Researcher: A phenylalanine sits in a loop at the heart of this site, on the bacterial molybdopterin synthase sulfur carrier subunit. The binder is a nanobody, numbered straight along its chain rather than by an antibody scheme.

The target sequence is MKIFLKYFSIYRDRFQKEEATRDYPSASSIKEIFLSHFQEGEDVEKFLKYTRFAVNAEFVPIETILNEGDELVFIPPVSGG

The starting nanobody is QVQLQESGGGLVQAGGSLRLSCAASAANFSSYIMGWYRQAPGKERAAAAAAASPDIGIAADSVKGRFTISRDNAKNTVYLQMNSLKPEDTAVYYCAADDYYDPSERYWGQGTQVTVSS

Predicted complex (target, then binder):
């Protein structure tokens, strides 16, 4: 399953890119895709708590199952709006 | 309590442009994720675009490159610039505000009709 990713703010800085395309198993959740961006053993609790997710411009729960060609955006906490 | 008021809808020929506005009455507008949704006749309401901040705007695939969302936190207003309009863009367009820290809470405007004639 091909997923298009867009990175803003801290994620753009962390991954040194604004966008990526990655392949995931069919019926992968946002949570699985998000966690695949971090190393094993890395403390991700704050990222999980404060990140919101959008699929095709709709804000959705982290448990949402994605489809082929979906665009997933990681939305970090905003400061100063 | 957030109240939202859409404006700027109307009738336009295919290939034309419209700019929608949504004025928000909110104590902390910058803490809301603002979005535009649309509902065509006989269809479910679907996201068109969203702005988490002045710097973070996203658009649905069906309108990408044609619709641009922007927001002005000083004026408590979000905009949807709609270019290269098509008959399939005909819908009621709704402004929405999602609390960034409580995603179960969403506020809706009354909607504004956009009709694109061929």
């Amino acid at each position: 399953m091909k997923i298009f990713l867009k990175y803003f703010s801290i994620y753009r800085d962390r991954f040194q890119k604004e966008e990526a395309t990655r392949d995931y198993p069919s019926a992968s959740s946002i949570k699985e895709i998000f966690l695949s961006h971090f190393q094993e053993g890395e403390d991700v609790e704050k990222f999980l708590k404060y990140t919101r997710f959008a699929v095709n411009a709709e804000f959705v729960p982290i448990e949402t199952i994605l489809n082929e060609g979906d665009e997933l955006v990681f939305i970090p906490p905003v400061s100063g709006g | 309590q957030v109240q939202l008021q859409e404006s700027g809808g109307g009738l336009v020929q295919a290939g034309g442009s419209l700019r929608l506005s949504c004025a928000a009455s909110a104590a902390n507008f910058s803490s809301y994720i603002m979005g535009w949704y649309r509902q065509a006749p006989g269809k479910e309401r679907a996201a068109a675009a969203a702005a988490a901040s002045p710097d973070i705007g996203i658009a649905a695939d069906s309108v990408k490159g044609r619709f641009t969302i922007s927001r002005d936190n000083a004026k408590n207003t979000v905009y949807l610039q709609m270019n290269s309009l098509k008959p399939e863009d005909t819908a009621v367009y709704y402004c929405a505000a999602d609390d960034y820290y409580d995603p179960s809470e969403r506020y809706w405007g009354q909607g504004t009709q956009v009709t694109v004639s061929s």

How do they meet?

Modeller: That loop residue is target Phe59, and binder Ile33 and Ala50 rest against it. Binder Ile56 and Ile58 lie beside target Phe8, while binder Tyr100 lies against target Arg52. All the structures and binding changes here come from a model's predictions for each variant, and none is measured. Each round is compared with the parent sequence, meaning the best design so far.

Researcher: What happens with Ile56 to Pro and Ile58 to Gly, both in CDR2?

Modeller: They give a predicted loss, and the model cannot place the nanobody reliably. In the parent, both isoleucines touch target Phe8, with Ile56 also on target Pro76 and Ile58 on target Ala57 and Val73. Removing so much hydrophobic bulk probably uncovers that patch, though altered backbone flexibility could matter too.

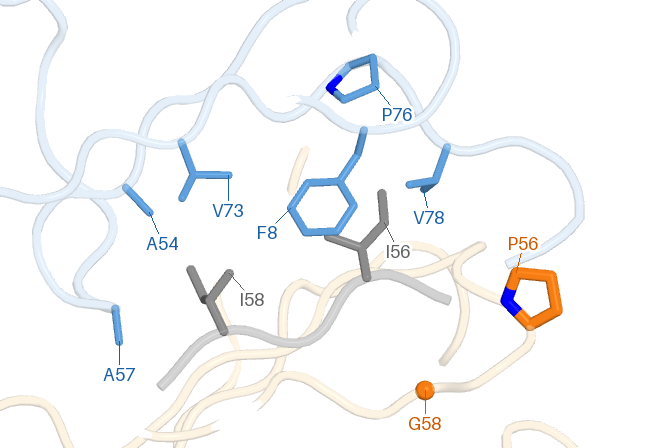
Ile56 to Pro and Ile58 to Gly, overlaid on the parent's pose near target Phe8, Val73 and Pro76, with old side chains gray, new ones orange and target residues blue. The close-ups each come from a single predicted structure, whose polar contacts are dashed; some don't hold up in repeat predictions, and the text doesn't count them.

Researcher: And Ile56 to Leu with Tyr100 to Ser?

Modeller: This pair is predicted to weaken binding, leaving no dependable pose. Tyr100, in CDR3, hydrogen-bonds to the target backbone at Tyr50, Ile75 and Pro76, and lies against target Arg52, Pro76 and Pro77. Serine keeps a hydroxyl but lacks the ring's reach and surface. That seems the likelier cause, although Leu56 may contribute.

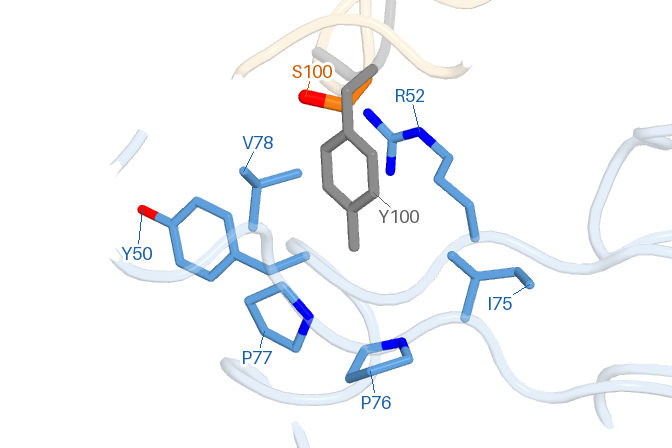
Tyr100 to Ser, with target Tyr50, Arg52, Ile75 and Pro76.

Researcher: What about Ala50 to Val and Pro54 to Tyr, in CDR2?

Modeller: The result is a predicted loss, with the docking uncertain. Ala50 sits against target Phe59, where a branched side chain may not fit. Pro54 has no consistent target contact, but replacing it could loosen the loop.

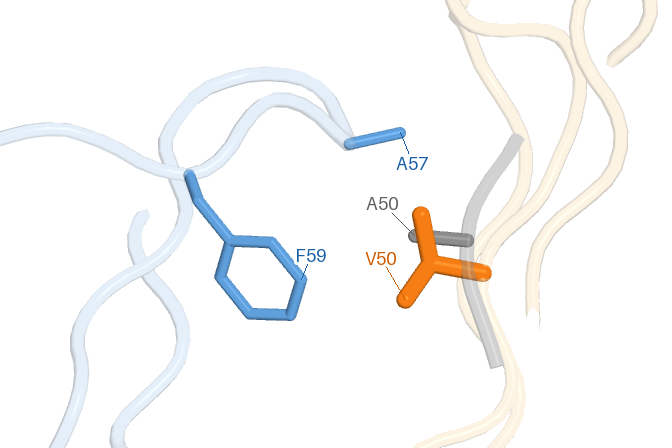
Ala50 to Val, with target Ala57 and Phe59.

Researcher: How do Ile33 to Leu in CDR1 and Ser53 to Thr in CDR2 fare?

Modeller: They bring a large predicted gain and become part of the parent sequence. Leu33 keeps target Phe59 and also reaches target Arg52. Thr53 settles against target Val78, which serine only grazed. Binder Ala50 picks up target Ala57, and binder Ala52 picks up target Phe59 and Ile75, although binder Ile58 loses target Phe8. Shifted branching and an added methyl seem to improve the fit, but neither edit can take sole credit.

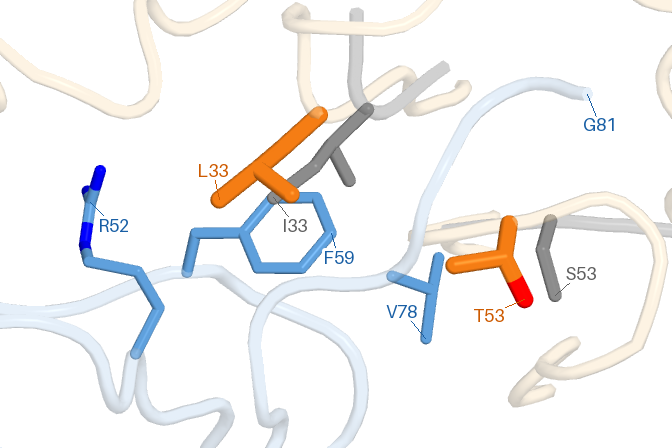
Ile33 to Leu and Ser53 to Thr, with target Arg52, Phe59 and Val78.

Researcher: What does Ile58 to Phe do alone?

Modeller: It is predicted to strengthen binding, and it is carried forward. Isoleucine touches target Ala57 and Val73. The ring keeps both and adds target Phe8, Ala54 and Ile75, while binder Ala47 gains target Ala57. A broad, flat side chain apparently covers this hydrophobic patch more fully.

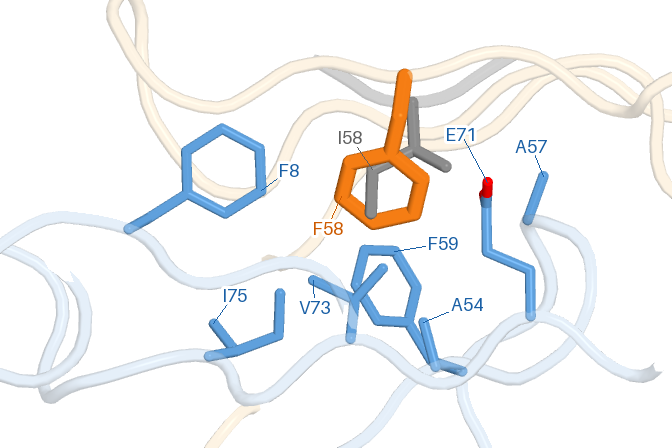
Ile58 to Phe, with target Phe8, Ala54, Ala57, Val73 and Ile75.

Researcher: And its neighbour in the binder, Ala59 to Arg?

Modeller: That is a large predicted loss. Like alanine, arginine only brushes target Ala57 and Glu71, forming no salt bridge. Binder Phe58 gains target Phe59, while binder Ala50 loses target Ala57. These small shifts do not explain the size of the drop.

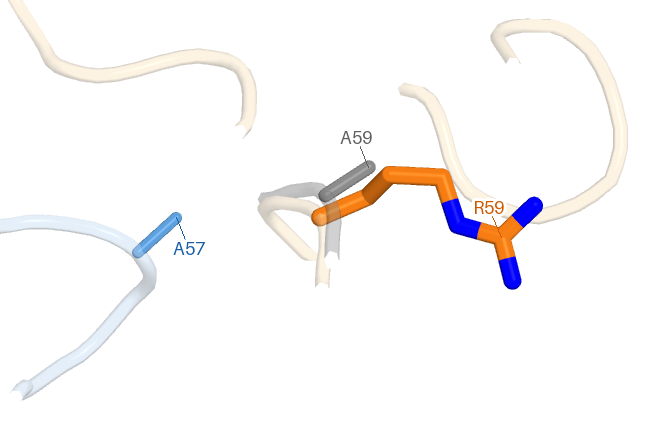
Ala59 to Arg, with target Ala57.

Researcher: What comes of Ala50 to Arg with Asp99 to Leu?

Modeller: Predicted binding weakens sharply, and no convincing complex emerges. Ala50 nestles against target Ala57 and Phe59, probably a poor place for a long, charged side chain. Asp99, in CDR3, hydrogen-bonds to target Arg52 through its own backbone, and leucine might disturb that geometry.

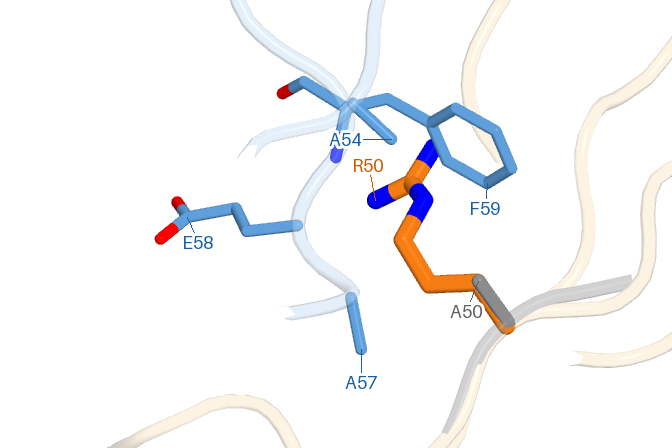
Ala50 to Arg, overlaid on the parent's pose near target Ala57, Glu58 and Phe59.

Researcher: Suppose Phe58 goes to Ile and Asp98 to Pro?

Modeller: The predicted loss is large. Ile58 gives up target Phe8, Ala54 and Ile75, undoing the ring's coverage. Pro98 still touches target Phe59, as aspartate does, but binder Asp99 loses its backbone bond to target Arg52 and binder Tyr100 loses target Val78. Proline may therefore add to the cost by bending CDR3.

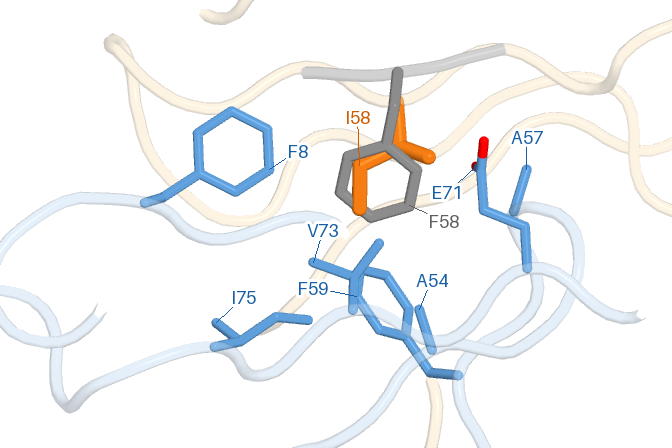
Phe58 to Ile, with target Phe8, Ala54, Val73 and Ile75.

Researcher: How about Leu33 to Val and Tyr100 to Ile?

Modeller: They are predicted to weaken binding greatly, and the pose is unresolved. Both parent residues lean on target Arg52, with Leu33 also on target Phe59 and Tyr100 on target Val78. Valine is shorter than leucine, and isoleucine cannot supply tyrosine's hydrogen bond to the backbone of target Tyr50. Either shortfall could be responsible.

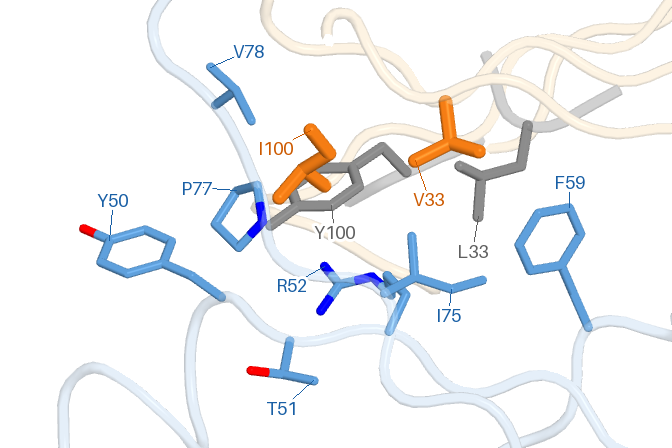
Leu33 to Val and Tyr100 to Ile, with target Tyr50, Arg52, Phe59 and Val78.

Researcher: And Leu33 to Trp with Ala50 to Phe?

Modeller: A large predicted loss follows, without a trustworthy binding arrangement. Leu33 and Ala50 both already touch target Phe59. Aromatic partners might seem to suit it, but these bulky rings probably compete for the space it occupies.

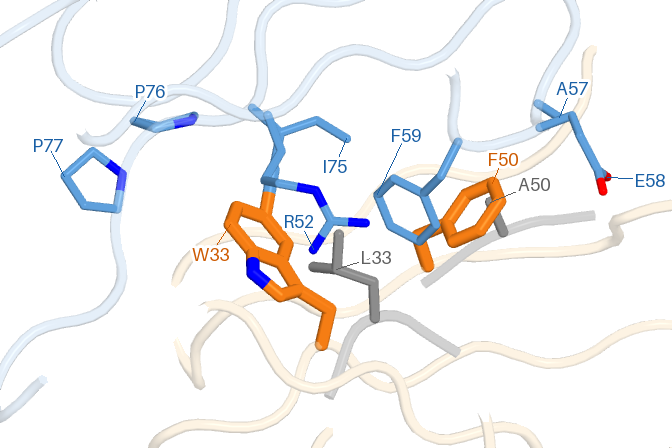
Leu33 to Trp and Ala50 to Phe, with target Arg52, Ala57 and Phe59.

Researcher: What does Ser31 to Asn change, in CDR1?

Modeller: Predicted binding is essentially unchanged, so the parent sequence stands. Neither side chain holds a lasting contact with the target, which fits a harmless exchange of small polar groups at the rim.

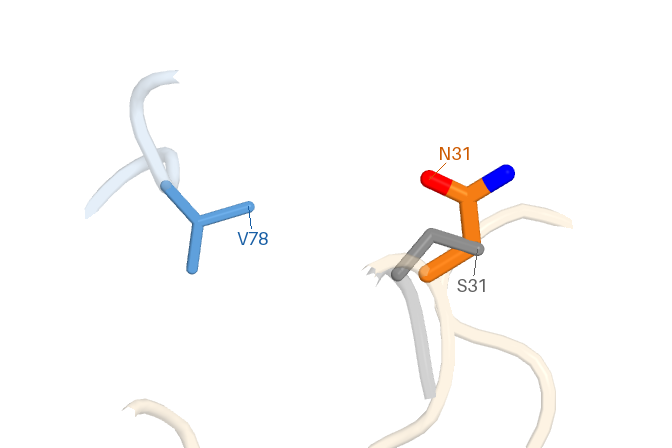
Ser31 to Asn, with target Val78.

Researcher: What about Phe58 to Trp?

Modeller: This edit alone causes a large predicted loss, and the model no longer settles on a pose. Phenylalanine fits among target Phe8, Ala54, Ala57, Val73 and Ile75. Tryptophan's double ring probably exceeds that space, so the benefit of extra size appears to have a limit.

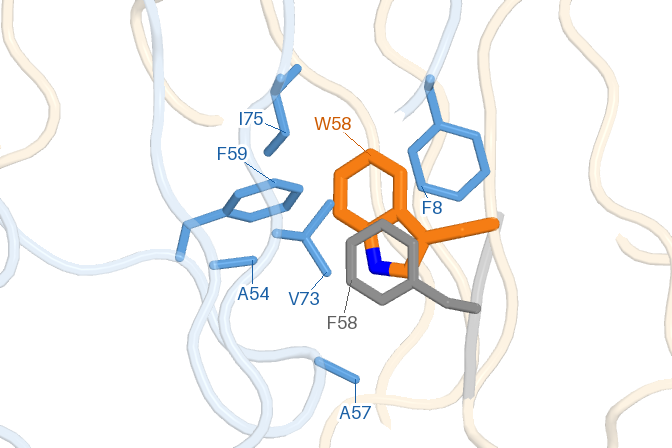
Phe58 to Trp, with target Phe8, Ala54, Val73 and Ile75.

Researcher: And Met34 to Phe, in CDR1?

Modeller: It is predicted to weaken binding. Both residues make only glancing contact with target Phe59, but binder Ala52 loses its contact with that ring. Position 34 usually points into a nanobody's core, so a stiffer, bulkier residue may displace the neighbouring loop.

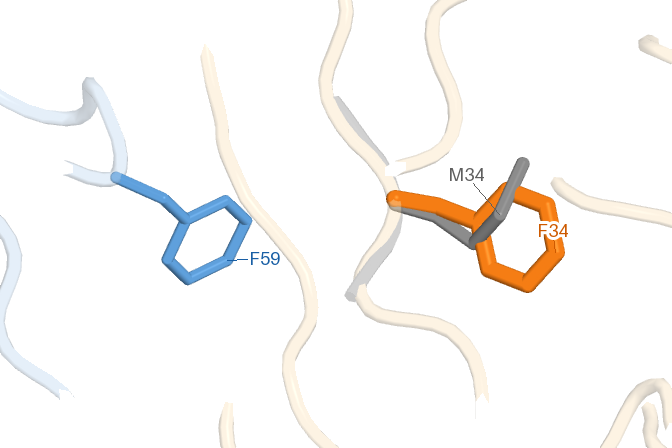
Met34 to Phe, with target Phe59.

Researcher: How do Asp98 to Asn and Pro103 to Glu do, in CDR3?

Modeller: Predicted binding stays about level, and neither is kept. Glu103 forms a salt bridge with target Arg52, which proline only skims, and Asn98 stays on target Phe59. However, binder Asp99 loses its backbone bond to target Arg52, and binder Phe58 loses target Ile75. These changes may cancel, or the new charge pair may be worth little in water.

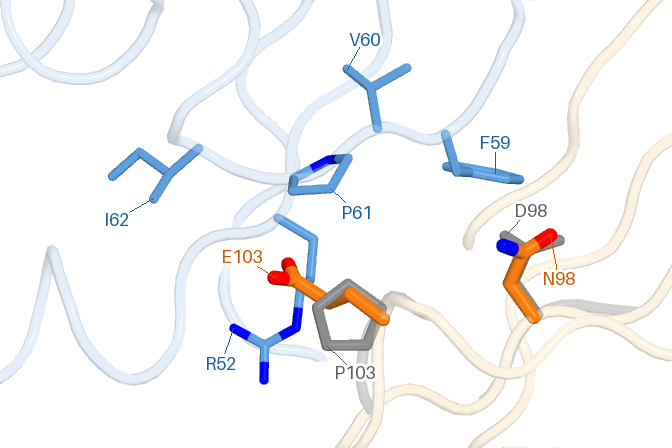
Asp98 to Asn and Pro103 to Glu, with target Arg52 and Phe59.

Researcher: What happens with Ser31 to Thr and Glu105 to Thr?

Modeller: There is a predicted gain, and both enter the parent sequence. Thr31 lightly touches target Val78 and Ser79, where serine had no stable contact, and binder Pro103 now rests on target Arg52. Position 105, in CDR3, has no regular target contact before or after. A subtle loop adjustment is plausible, but the contacts do not show which edit matters.

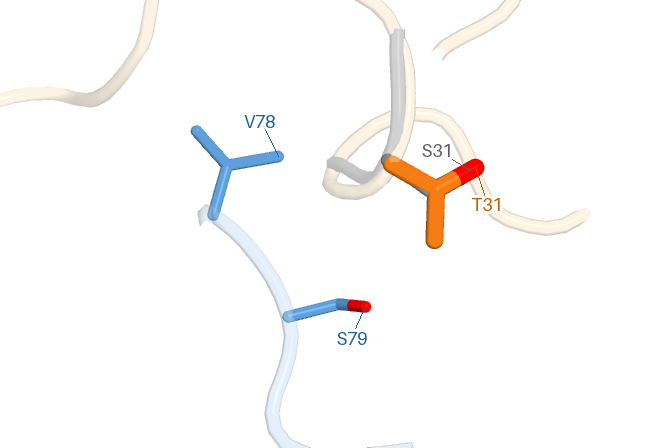
Ser31 to Thr, with target Val78 and Ser79.

Researcher: And Thr53 to Asn with Phe58 to Leu?

Modeller: There is no clear predicted change, so the parent sequence stays. Asn53 keeps target Val78. Leu58 holds target Phe8, Ala57 and Val73 while giving up Ala54 and Ile75. Unlike isoleucine in the Leu33 designs, leucine reaches target Phe8, which hints that this reach matters more than aromaticity, although Asn53 could be compensating.

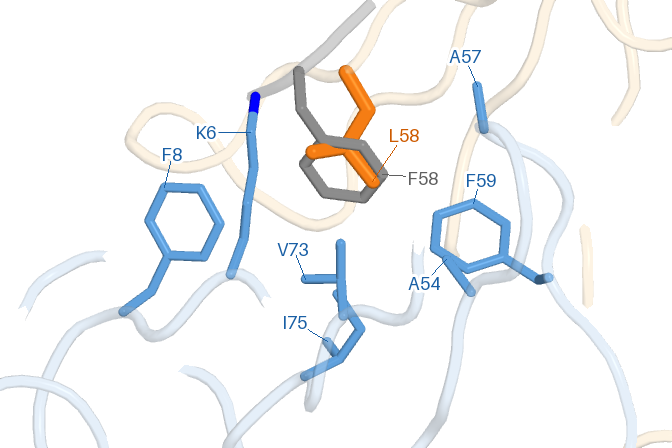
Phe58 to Leu, with target Phe8, Ala57 and Val73.

Researcher: What about Leu33 to Arg and Asp98 to Ile?

Modeller: Together they are predicted to weaken binding substantially. Both still touch target Phe59, but Arg33 lacks leucine's contacts with target Arg52 and Val78. Binder Thr53 also loses target Val78, while binder Asp99 and Pro103 lose target Arg52, with Pro103 moving to target Phe59 and Val60. Adding a positive charge and removing a negative one near target Arg52 may repel it.

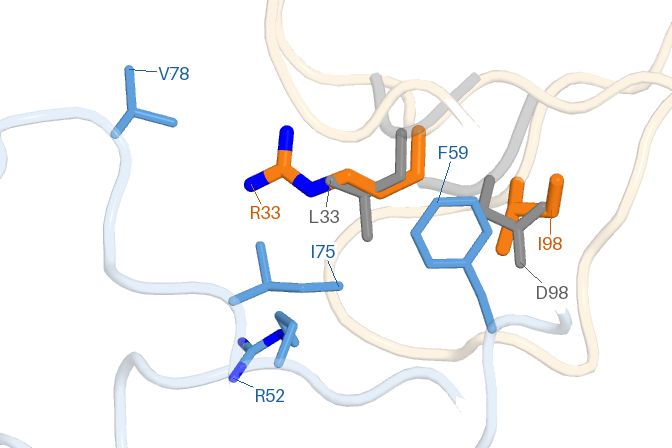
Leu33 to Arg and Asp98 to Ile, with target Arg52, Phe59 and Val78.

Researcher: And Thr31 to Arg with Gly57 to Lys?

Modeller: That pair gives a large predicted loss. Arg31 drops threonine's light touch on target Val78 and Ser79, while Lys57, in CDR2, only grazes target Phe8, as glycine does. The contacts explain little here. Added positive charge or the loss of glycine's flexibility may be involved.

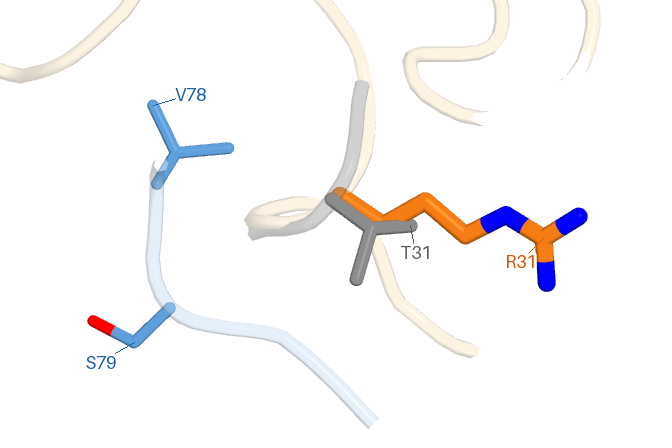
Thr31 to Arg, with target Val78 and Ser79.

Researcher: Which design comes out best overall?

Modeller: The one carrying Ser31 to Thr, Ile33 to Leu, Ser53 to Thr, Ile58 to Phe and Glu105 to Thr. It shows a large predicted gain over the start, though confidence in its modelled interface is only moderate.

Its sequence is QVQLQESGGGLVQAGGSLRLSCAASAANFSTYLMGWYRQAPGKERAAAAAAATPDIGFAADSVKGRFTISRDNAKNTVYLQMNSLKPEDTAVYYCAADDYYDPSTRYWGQGTQVTVSS

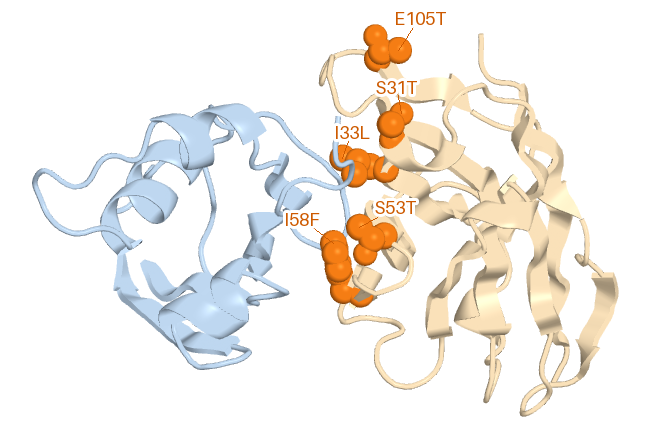
The whole final complex, with the target pale blue, the binder pale orange and side chains that differ from the start as orange spheres.

Researcher: So what does this target want from a binder?

Modeller: The predictions favor closely fitted hydrophobic contacts. The clearest evidence is at binder position 58, where phenylalanine covers the patch around target Phe8, Val73 and Ile75. Leucine may serve there, but isoleucine does less well and tryptophan appears too big.

Around target Phe59, they favor leucine at binder position 33 and alanine at 50, with threonine at 53 against target Val78. Tyrosine at binder position 100 offers both a ring for target Arg52 and a hydrogen bond to the target backbone. These preferences come from paired edits, so each is less certain. At the edges, the model keeps salt bridges from binder Lys64 to target Glu71 and binder Arg106 to target Glu58, though no round tests them.

The predictions argue against crowding target Phe59, shrinking binder Tyr100 or enlarging binder Met34. They also argue against new positive charges in CDR1 and CDR2, since every variant that adds an arginine or lysine there shows a large predicted loss.